A phenylalanine on a beta strand, flanked by an arginine and a leucine-bearing loop, marked the binding site on this target, a bacterial AtuA-like ferredoxin-fold domain-containing protein. All structures and binding effects described here were computed, not measured.

The target sequence: MRVMLHEVAHCRAGDKGDTSILSLFPFDDRHFADLEREVTTERVREHLAGQVRGEVVRYVLPKLCALQFRCRQALDGGVTTSLALDTHGKGMSSRLLAMEIELSG

The starting nanobody: EVQVVESGGGLVQPGGSLRLSCAASGFTGDFSQTFIGWYRQAPGNQHERVAIIVSDGSTFYPDSVKGRFTISRDNAKNTGYLQMNSLKSEDTAVYYCATVDWIDEEYYEEYWGQGTQVTVSS

Modelled complex:
């Protein structure tokens, strides 16, 4: 079953210097395995290619059922207030949550 | 060495309140940049996440506790809190605090405490 990531997960963005930090949590921990399988560093880098120029590193946090991505060399420090974004106010967390993933259970 | 210690559990009547604390010490990384999660486990059940707070202060709760439980944090004290109101017998469980020490760009470790018992009984 294909879903948009925002249908099954929360994502929040933060920063440290020019690194954007994205934290991704399923609404239901039963979907964590699907998130881990589907939301890879490669897919995140491709999905955010216009906003991240550097390395994307993924941290898998199985005890918290969470994924964290650290995206180096993000535009304007990678916060949601980047001037590179359209007037719609979309930040990196909102863009990530527009990713489609496959739930298999 | 990192230690995570839960406290504040106890016996309470239905409708009562408890406040749990999660004291962390020995972190190498910046505690303000970490997650804090509260989980519970009743006998025969798997762990259930009942609250999480991320570094920007955002919180998430499952429907089973939304409106009754509130997670917060005090980064100056390396401490997380879970305020539990309107407690029900279904909330009886051992409550665990979990967090991450972000050691450096390549290494991190997750920690859980030993748990604190919450019993809701008339």
């Amino acid at each position: 079953m294909r879903v948009m990531l925002h249908e099954v997960a929360h994502c929040r963005a933060g920063d440290k210097g020019d690194t954007s930090i994205l934290s991704l949590f399923p609404f239901d921990d039963r979907h964590f395995a699907d998130l881990e399988r589907e939301v890879t560093t490669e897919r995140v880098r491709e999905h955010l290619a216009g906003q991240v120029r550097g390395e994307v590193v993924r941290y898998v946090l199985p005890k918290l059922c969470a994924l964290q991505f650290r995206c180096r060399q993000a535009l304007d420090g990678g916060v949601t207030t980047s001037l590179a974004l359209d007037t719609h106010g979309k930040g990196m967390s909102s863009r990530l949550l527009a990713m489609e993933i496959e739930l298999s259970g | 060495e990192v230690q995570v210690v839960e406290s504040g559990g106890g016996l309470v009547q239905p409708g009562g309140s408890l406040r749990l604390s999660c004291a962390a010490s020995g972190f190498t990384g910046d505690f303000s940049q970490t997650f804090i999660g509260w989980y519970r486990q009743a006998p025969g059940n798997q762990h259930e996440r009942v609250a999480i707070i991320v570094s920007d202060g955002s919180t998430f709760y499952p429907d089973s506790v939304k409106g009754r439980f509130t997670i917060s944090r005090d980064n100056a004290k390396n401490t997380g809190y879970l305020q539990m109101n309107s407690l029900k017998s279904e909330d009886t469980a051992v409550y665990y605090c979990a967090t991450v020490d972000w050691i450096d760009e390549e290494y991190y470790e997750e920690y859980w405490g030993q748990g604190t018992q919450v019993t809701v009984s008339s």

Residues were numbered sequentially along each chain, not by an antibody scheme. The binder's CDR2 lay against target His10, Arg12 and Phe25, its CDR3 ran along target Tyr59 to Leu64, and its framework Arg49 formed a salt bridge with target Asp29. Each round mutated the best design so far, initially this starting nanobody.

Round 1 tried V100I in CDR3, where the valine rested on target Leu61 and Leu64. The target was predicted to find this an essentially unchanged partner, so it was not kept. Isoleucine touched the same leucines, apparently adding little, while binder Tyr39 lost its hydrogen bonds to the target backbone.

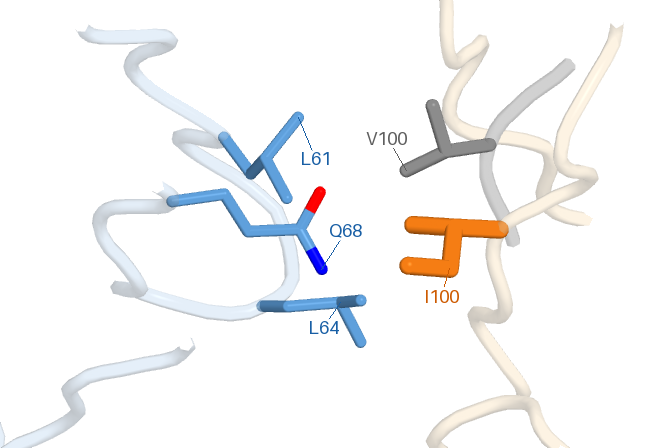
V100I is shown with the old side chain gray, the new one orange, and target Leu61, Leu64 and Gln68 blue. In every panel, a dashed line is a polar contact in that particular model; the discussion ignores those that don't recur across predictions.

Round 2 made F35W in CDR1, whose phenylalanine contacted target Ser23, Phe25, Leu61, Leu64 and Ala66. In its presence, modelled binding appeared unaffected, and Phe35 stayed. Tryptophan kept the same neighbours, suggesting that extra, largely nonpolar bulk was tolerated without reward.

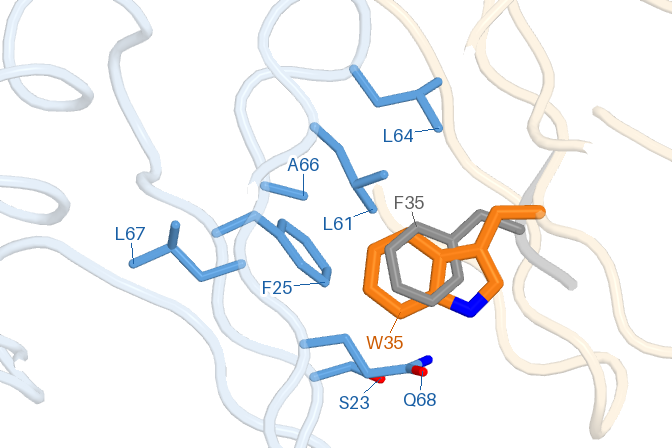
F35W is shown among target Ser23, Phe25, Leu61, Leu64 and Ala66.

Round 3 introduced F60I in CDR2, replacing a ring that lay against target His10 and Phe25. The binder was now predicted to bind far more readily, and this became the best design so far. Isoleucine kept both contacts and reached target Arg12, to which the backbone of binder Thr59 gained a hydrogen bond. The smaller, branched side chain may have let CDR2 settle closer.

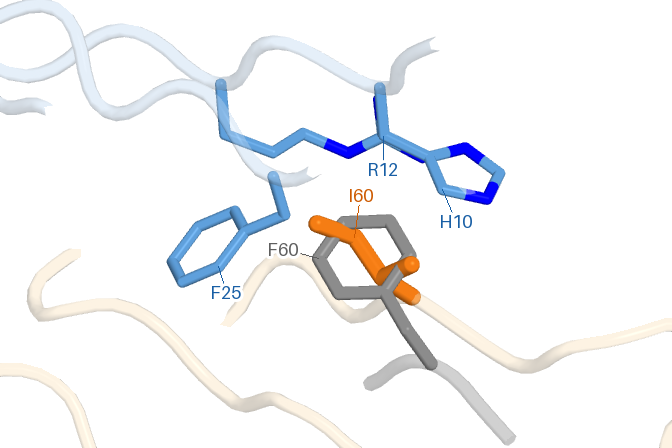
F60I is shown beside target His10, Arg12 and Phe25.

Round 4 added Q33D to the F60I design, at a CDR1 glutamine that only grazed target Asp15. The predicted effect was neither stronger nor weaker binding, so it was set aside. Aspartate formed a salt bridge with target Lys16, perhaps gaining no more than it cost to strip water from the charges.

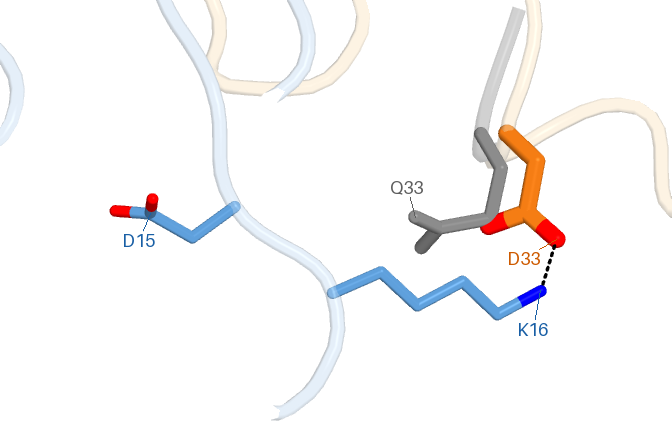
Q33D is shown near target Asp15 and Lys16.

Round 5 tested Y108R in CDR3, where tyrosine lay on target Tyr59 and Leu61 and hydrogen-bonded to the Val60 backbone. The mutation was expected to weaken the complex and was dropped. Arginine kept target Tyr59 and bonded to Gln68, but the pose shifted, probably because the hold on Val60 and Leu61 was gone.

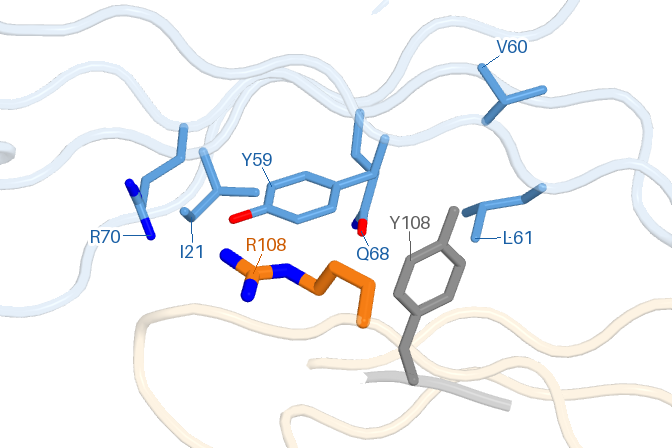
Y108R is shown with target Tyr59, Val60, Leu61 and Gln68.

Round 6 made E105Y in CDR3, whose glutamate paired with target Arg72 and bonded through its backbone to target Tyr59. According to the structural model, binding was about the same, and Glu105 stayed. In a shifted pose, tyrosine met target Asp15, Lys16, Thr19 and Ile21, possibly offsetting the lost salt bridges to target Arg72 and Asp29.

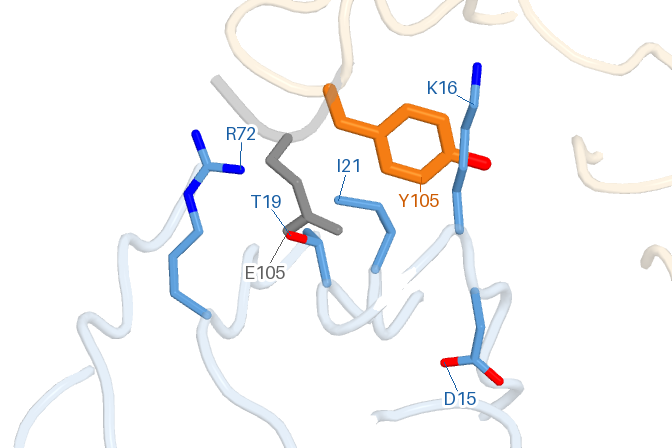
E105Y is shown with target Asp15, Lys16, Thr19, Ile21 and Arg72, the old binder overlaid on the new pose.

Round 7 tried V54T in CDR2, where valine leaned on target Arg12. The target was predicted to find this a looser partner, so valine remained. Threonine touched target Arg12 and Phe25, but binder Thr59 lost its bond to Arg12. A hydroxyl in place of a methyl may have unsettled this packing.

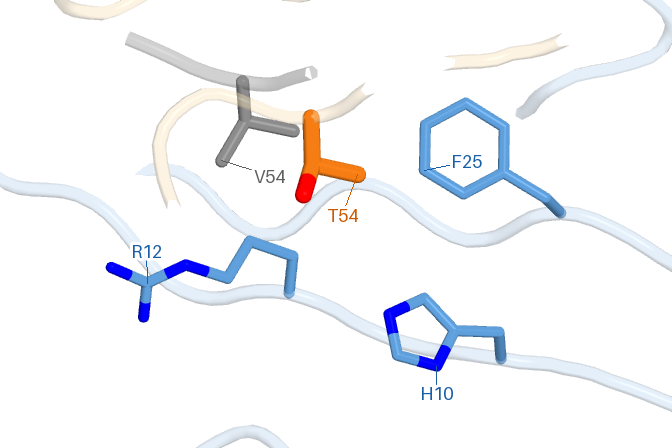
V54T is shown beside target His10, Arg12 and Phe25.

Round 8 introduced E110Y in CDR3. The glutamate contacted target Leu61, Lys63 and Leu64, hydrogen-bonding to the backbone at Lys63 and Leu64. With tyrosine present, computed binding appeared greatly diminished, and the mutation was discarded. The ring still touched the leucines, but the bonds vanished and the pose moved. The target loop probably needed a carboxylate to accept bonds from its backbone amides.

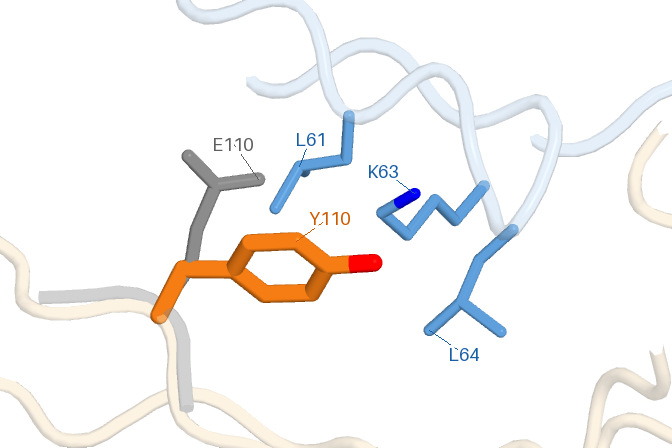
E110Y is shown with target Leu61, Lys63 and Leu64, the old binder overlaid on the new pose.

Round 9 tested F35R, at a phenylalanine now resting on target Phe25, Leu61 and Leu64. This binder was predicted to bind far less readily and was not kept. It could not be placed reliably, leaving no contacts to interpret, though burying a charge in a hydrophobic patch is generally costly.

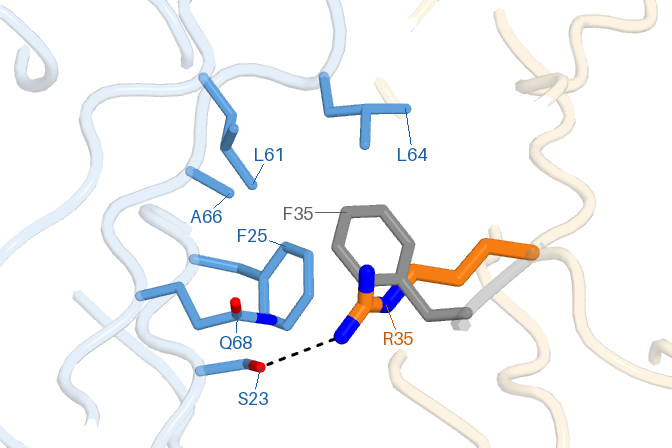
F35R is shown with target Phe25, Leu61 and Leu64.

Round 10 made V54G, at the valine lying against target Arg12. The likely effect, as computed, was weaker binding, so valine stayed. Glycine hardly reached the arginine, and although binder Ser58 gained a hydrogen bond to it, binder Thr59 lost its own. As with threonine, this suggested that valine's nonpolar bulk helped position CDR2.

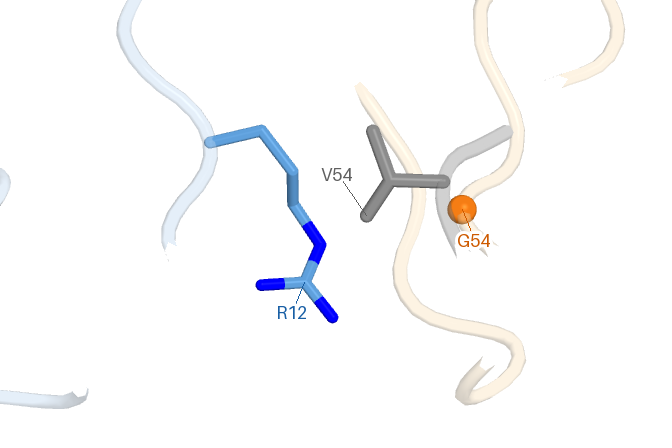
V54G is shown next to target Arg12.

Round 11 tried F35Y, on the ring facing target Phe25, Leu61 and Leu64. It was expected to weaken the complex greatly and was rejected. Tyrosine kept those contacts and added hydrogen bonds to target Ser23 and Gln68, so the contacts alone did not explain the result. Burying the hydroxyl may have cost more than the bonds repaid.

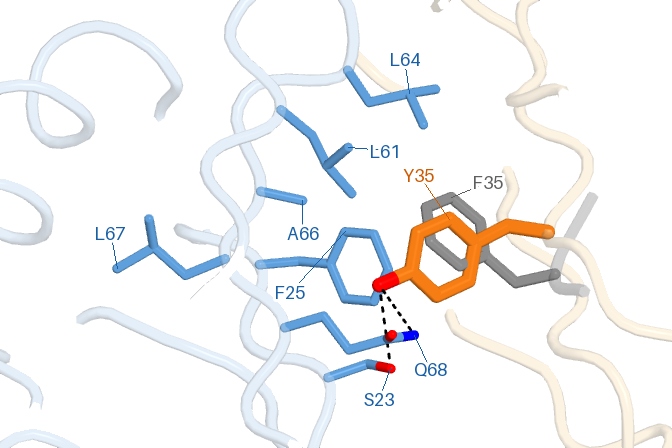
F35Y is shown among target Ser23, Phe25, Leu61, Leu64 and Gln68.

Round 12 introduced F35I, at the same ring facing target Phe25, Leu61 and Leu64. According to the model, binding increased, making F35I+F60I the best design so far. Isoleucine held target Phe25 and Leu64, while binder Val54, Ser58 and Val100 gained contacts with target Phe25, Arg12 and Leu64, respectively. A compact hydrocarbon plausibly let its neighbours close in.

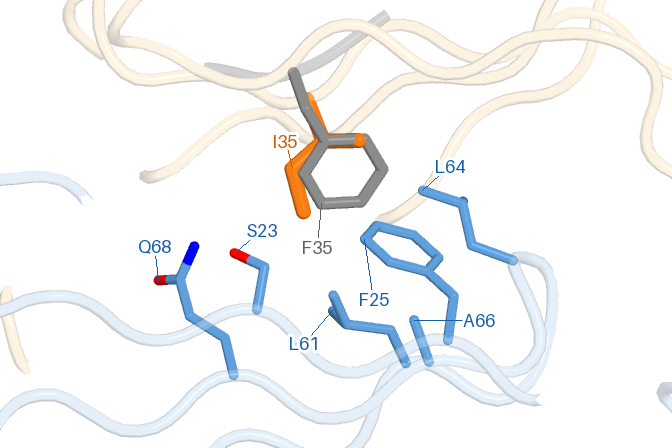
F35I is shown among target Phe25, Leu61 and Leu64.

Round 13 added Q33D to F35I+F60I, where the glutamine just brushed target Lys16 and Ile21. The target was predicted to find it much the same partner, and Gln33 stayed. The salt bridge to target Lys16 formed again, apparently with as little net benefit as before.

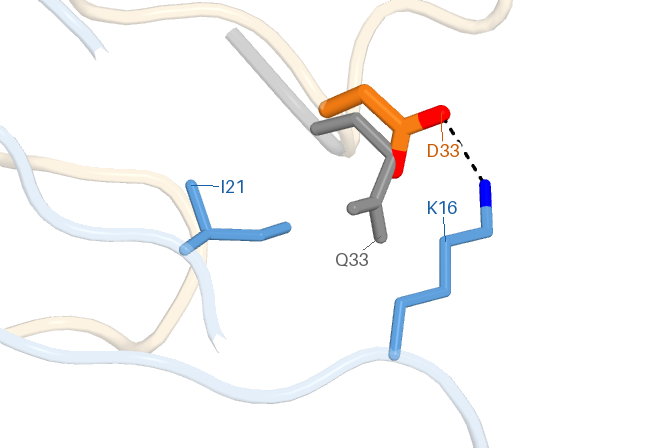
Q33D is shown near target Lys16 and Ile21.

Round 14 tested Y108L, at the tyrosine covering target Tyr59, Val60 and Leu61 and bonding to the Val60 backbone. In its presence, modelled binding appeared sharply diminished, so tyrosine remained. Leucine touched only target Tyr59 and Gln68, and in the shifted pose binder Tyr39 lost its hold on target Leu64. The tyrosine had probably helped anchor the binder's orientation.

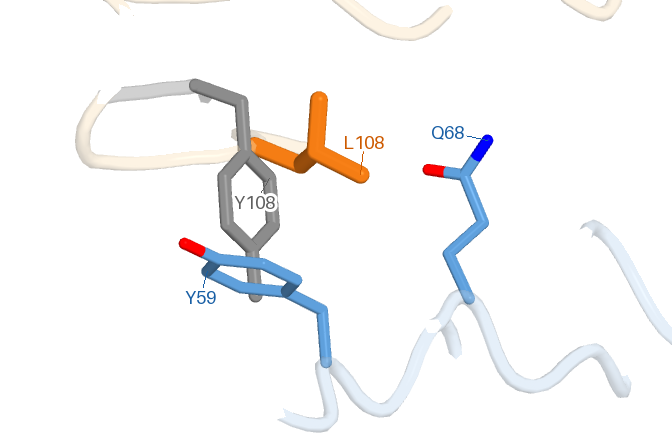
Y108L is shown with target Tyr59 and Gln68, the old binder overlaid on the new pose.

Round 15 made Y108M, replacing that same tyrosine along target Tyr59 to Leu61. The binder was now predicted to bind less readily, and the mutation was dropped. Methionine reached target Tyr59, Leu61 and Gln68, but the pose shifted. Like arginine and leucine, it lacked the bond to target Val60, a plausible shared cause, though the contacts left unclear why leucine fared worst.

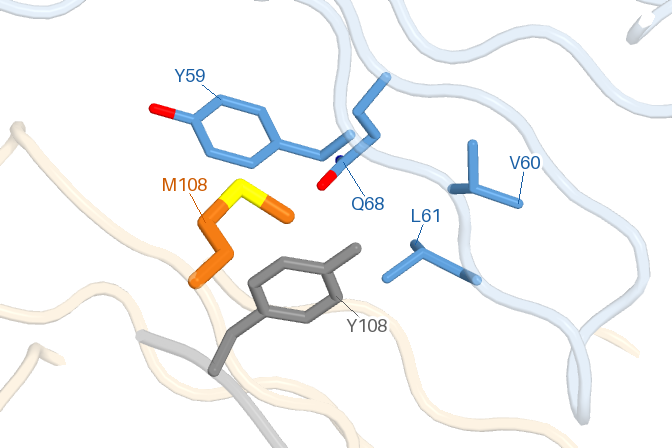
Y108M is shown with target Tyr59, Val60, Leu61 and Gln68.

Round 16 tried D56S in CDR2, where aspartate made only glancing contact with target Ala13 and Gly14. The predicted effect was stronger binding, and the mutation was kept. Serine hydrogen-bonded to the backbone of target Ala13, perhaps because its small, neutral hydroxyl fitted where a carboxylate could not.

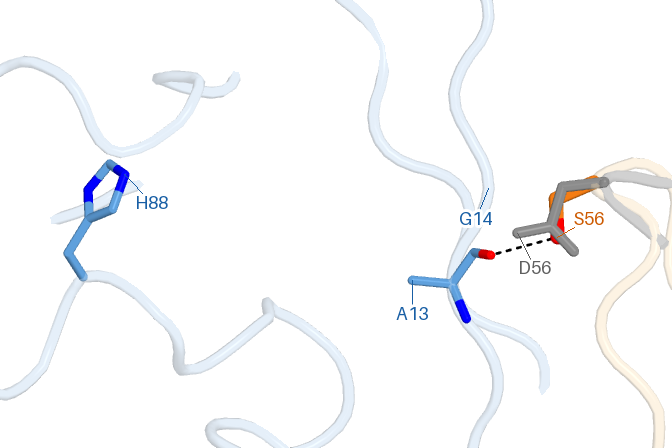
D56S is shown beside target Ala13, Gly14 and His88.

The best design overall was F35I+D56S+F60I, with a confidently modelled interface and far better predicted binding than the start. Its sequence: EVQVVESGGGLVQPGGSLRLSCAASGFTGDFSQTIIGWYRQAPGNQHERVAIIVSSGSTIYPDSVKGRFTISRDNAKNTGYLQMNSLKSEDTAVYYCATVDWIDEEYYEEYWGQGTQVTVSS

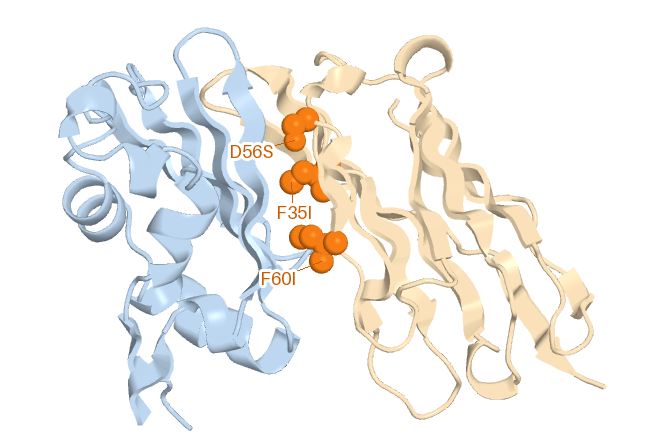
The final complex is shown with the target pale blue, the binder pale orange and the side chains of F35I+D56S+F60I as orange spheres.

For this target, the predictions favored compact hydrophobic side chains around its Phe25: isoleucine at binder positions 35 and 60, with valine at 54 against target Arg12. They also favored hydrogen bonds to the target backbone, from binder Ser56 to Ala13, Tyr108 to Val60, and Glu110 to Lys63 and Leu64. Binder Tyr39, Arg49 and Trp102 supplied further contacts but were never varied. Extra nonpolar bulk at binder 35 or 100, a salt bridge from 33 and tyrosine at 105 brought no predicted gain. The changes to avoid were a charge or hydroxyl at 35, threonine or glycine at 54, and replacements at 108 or 110 that gave up their bonds to the target backbone.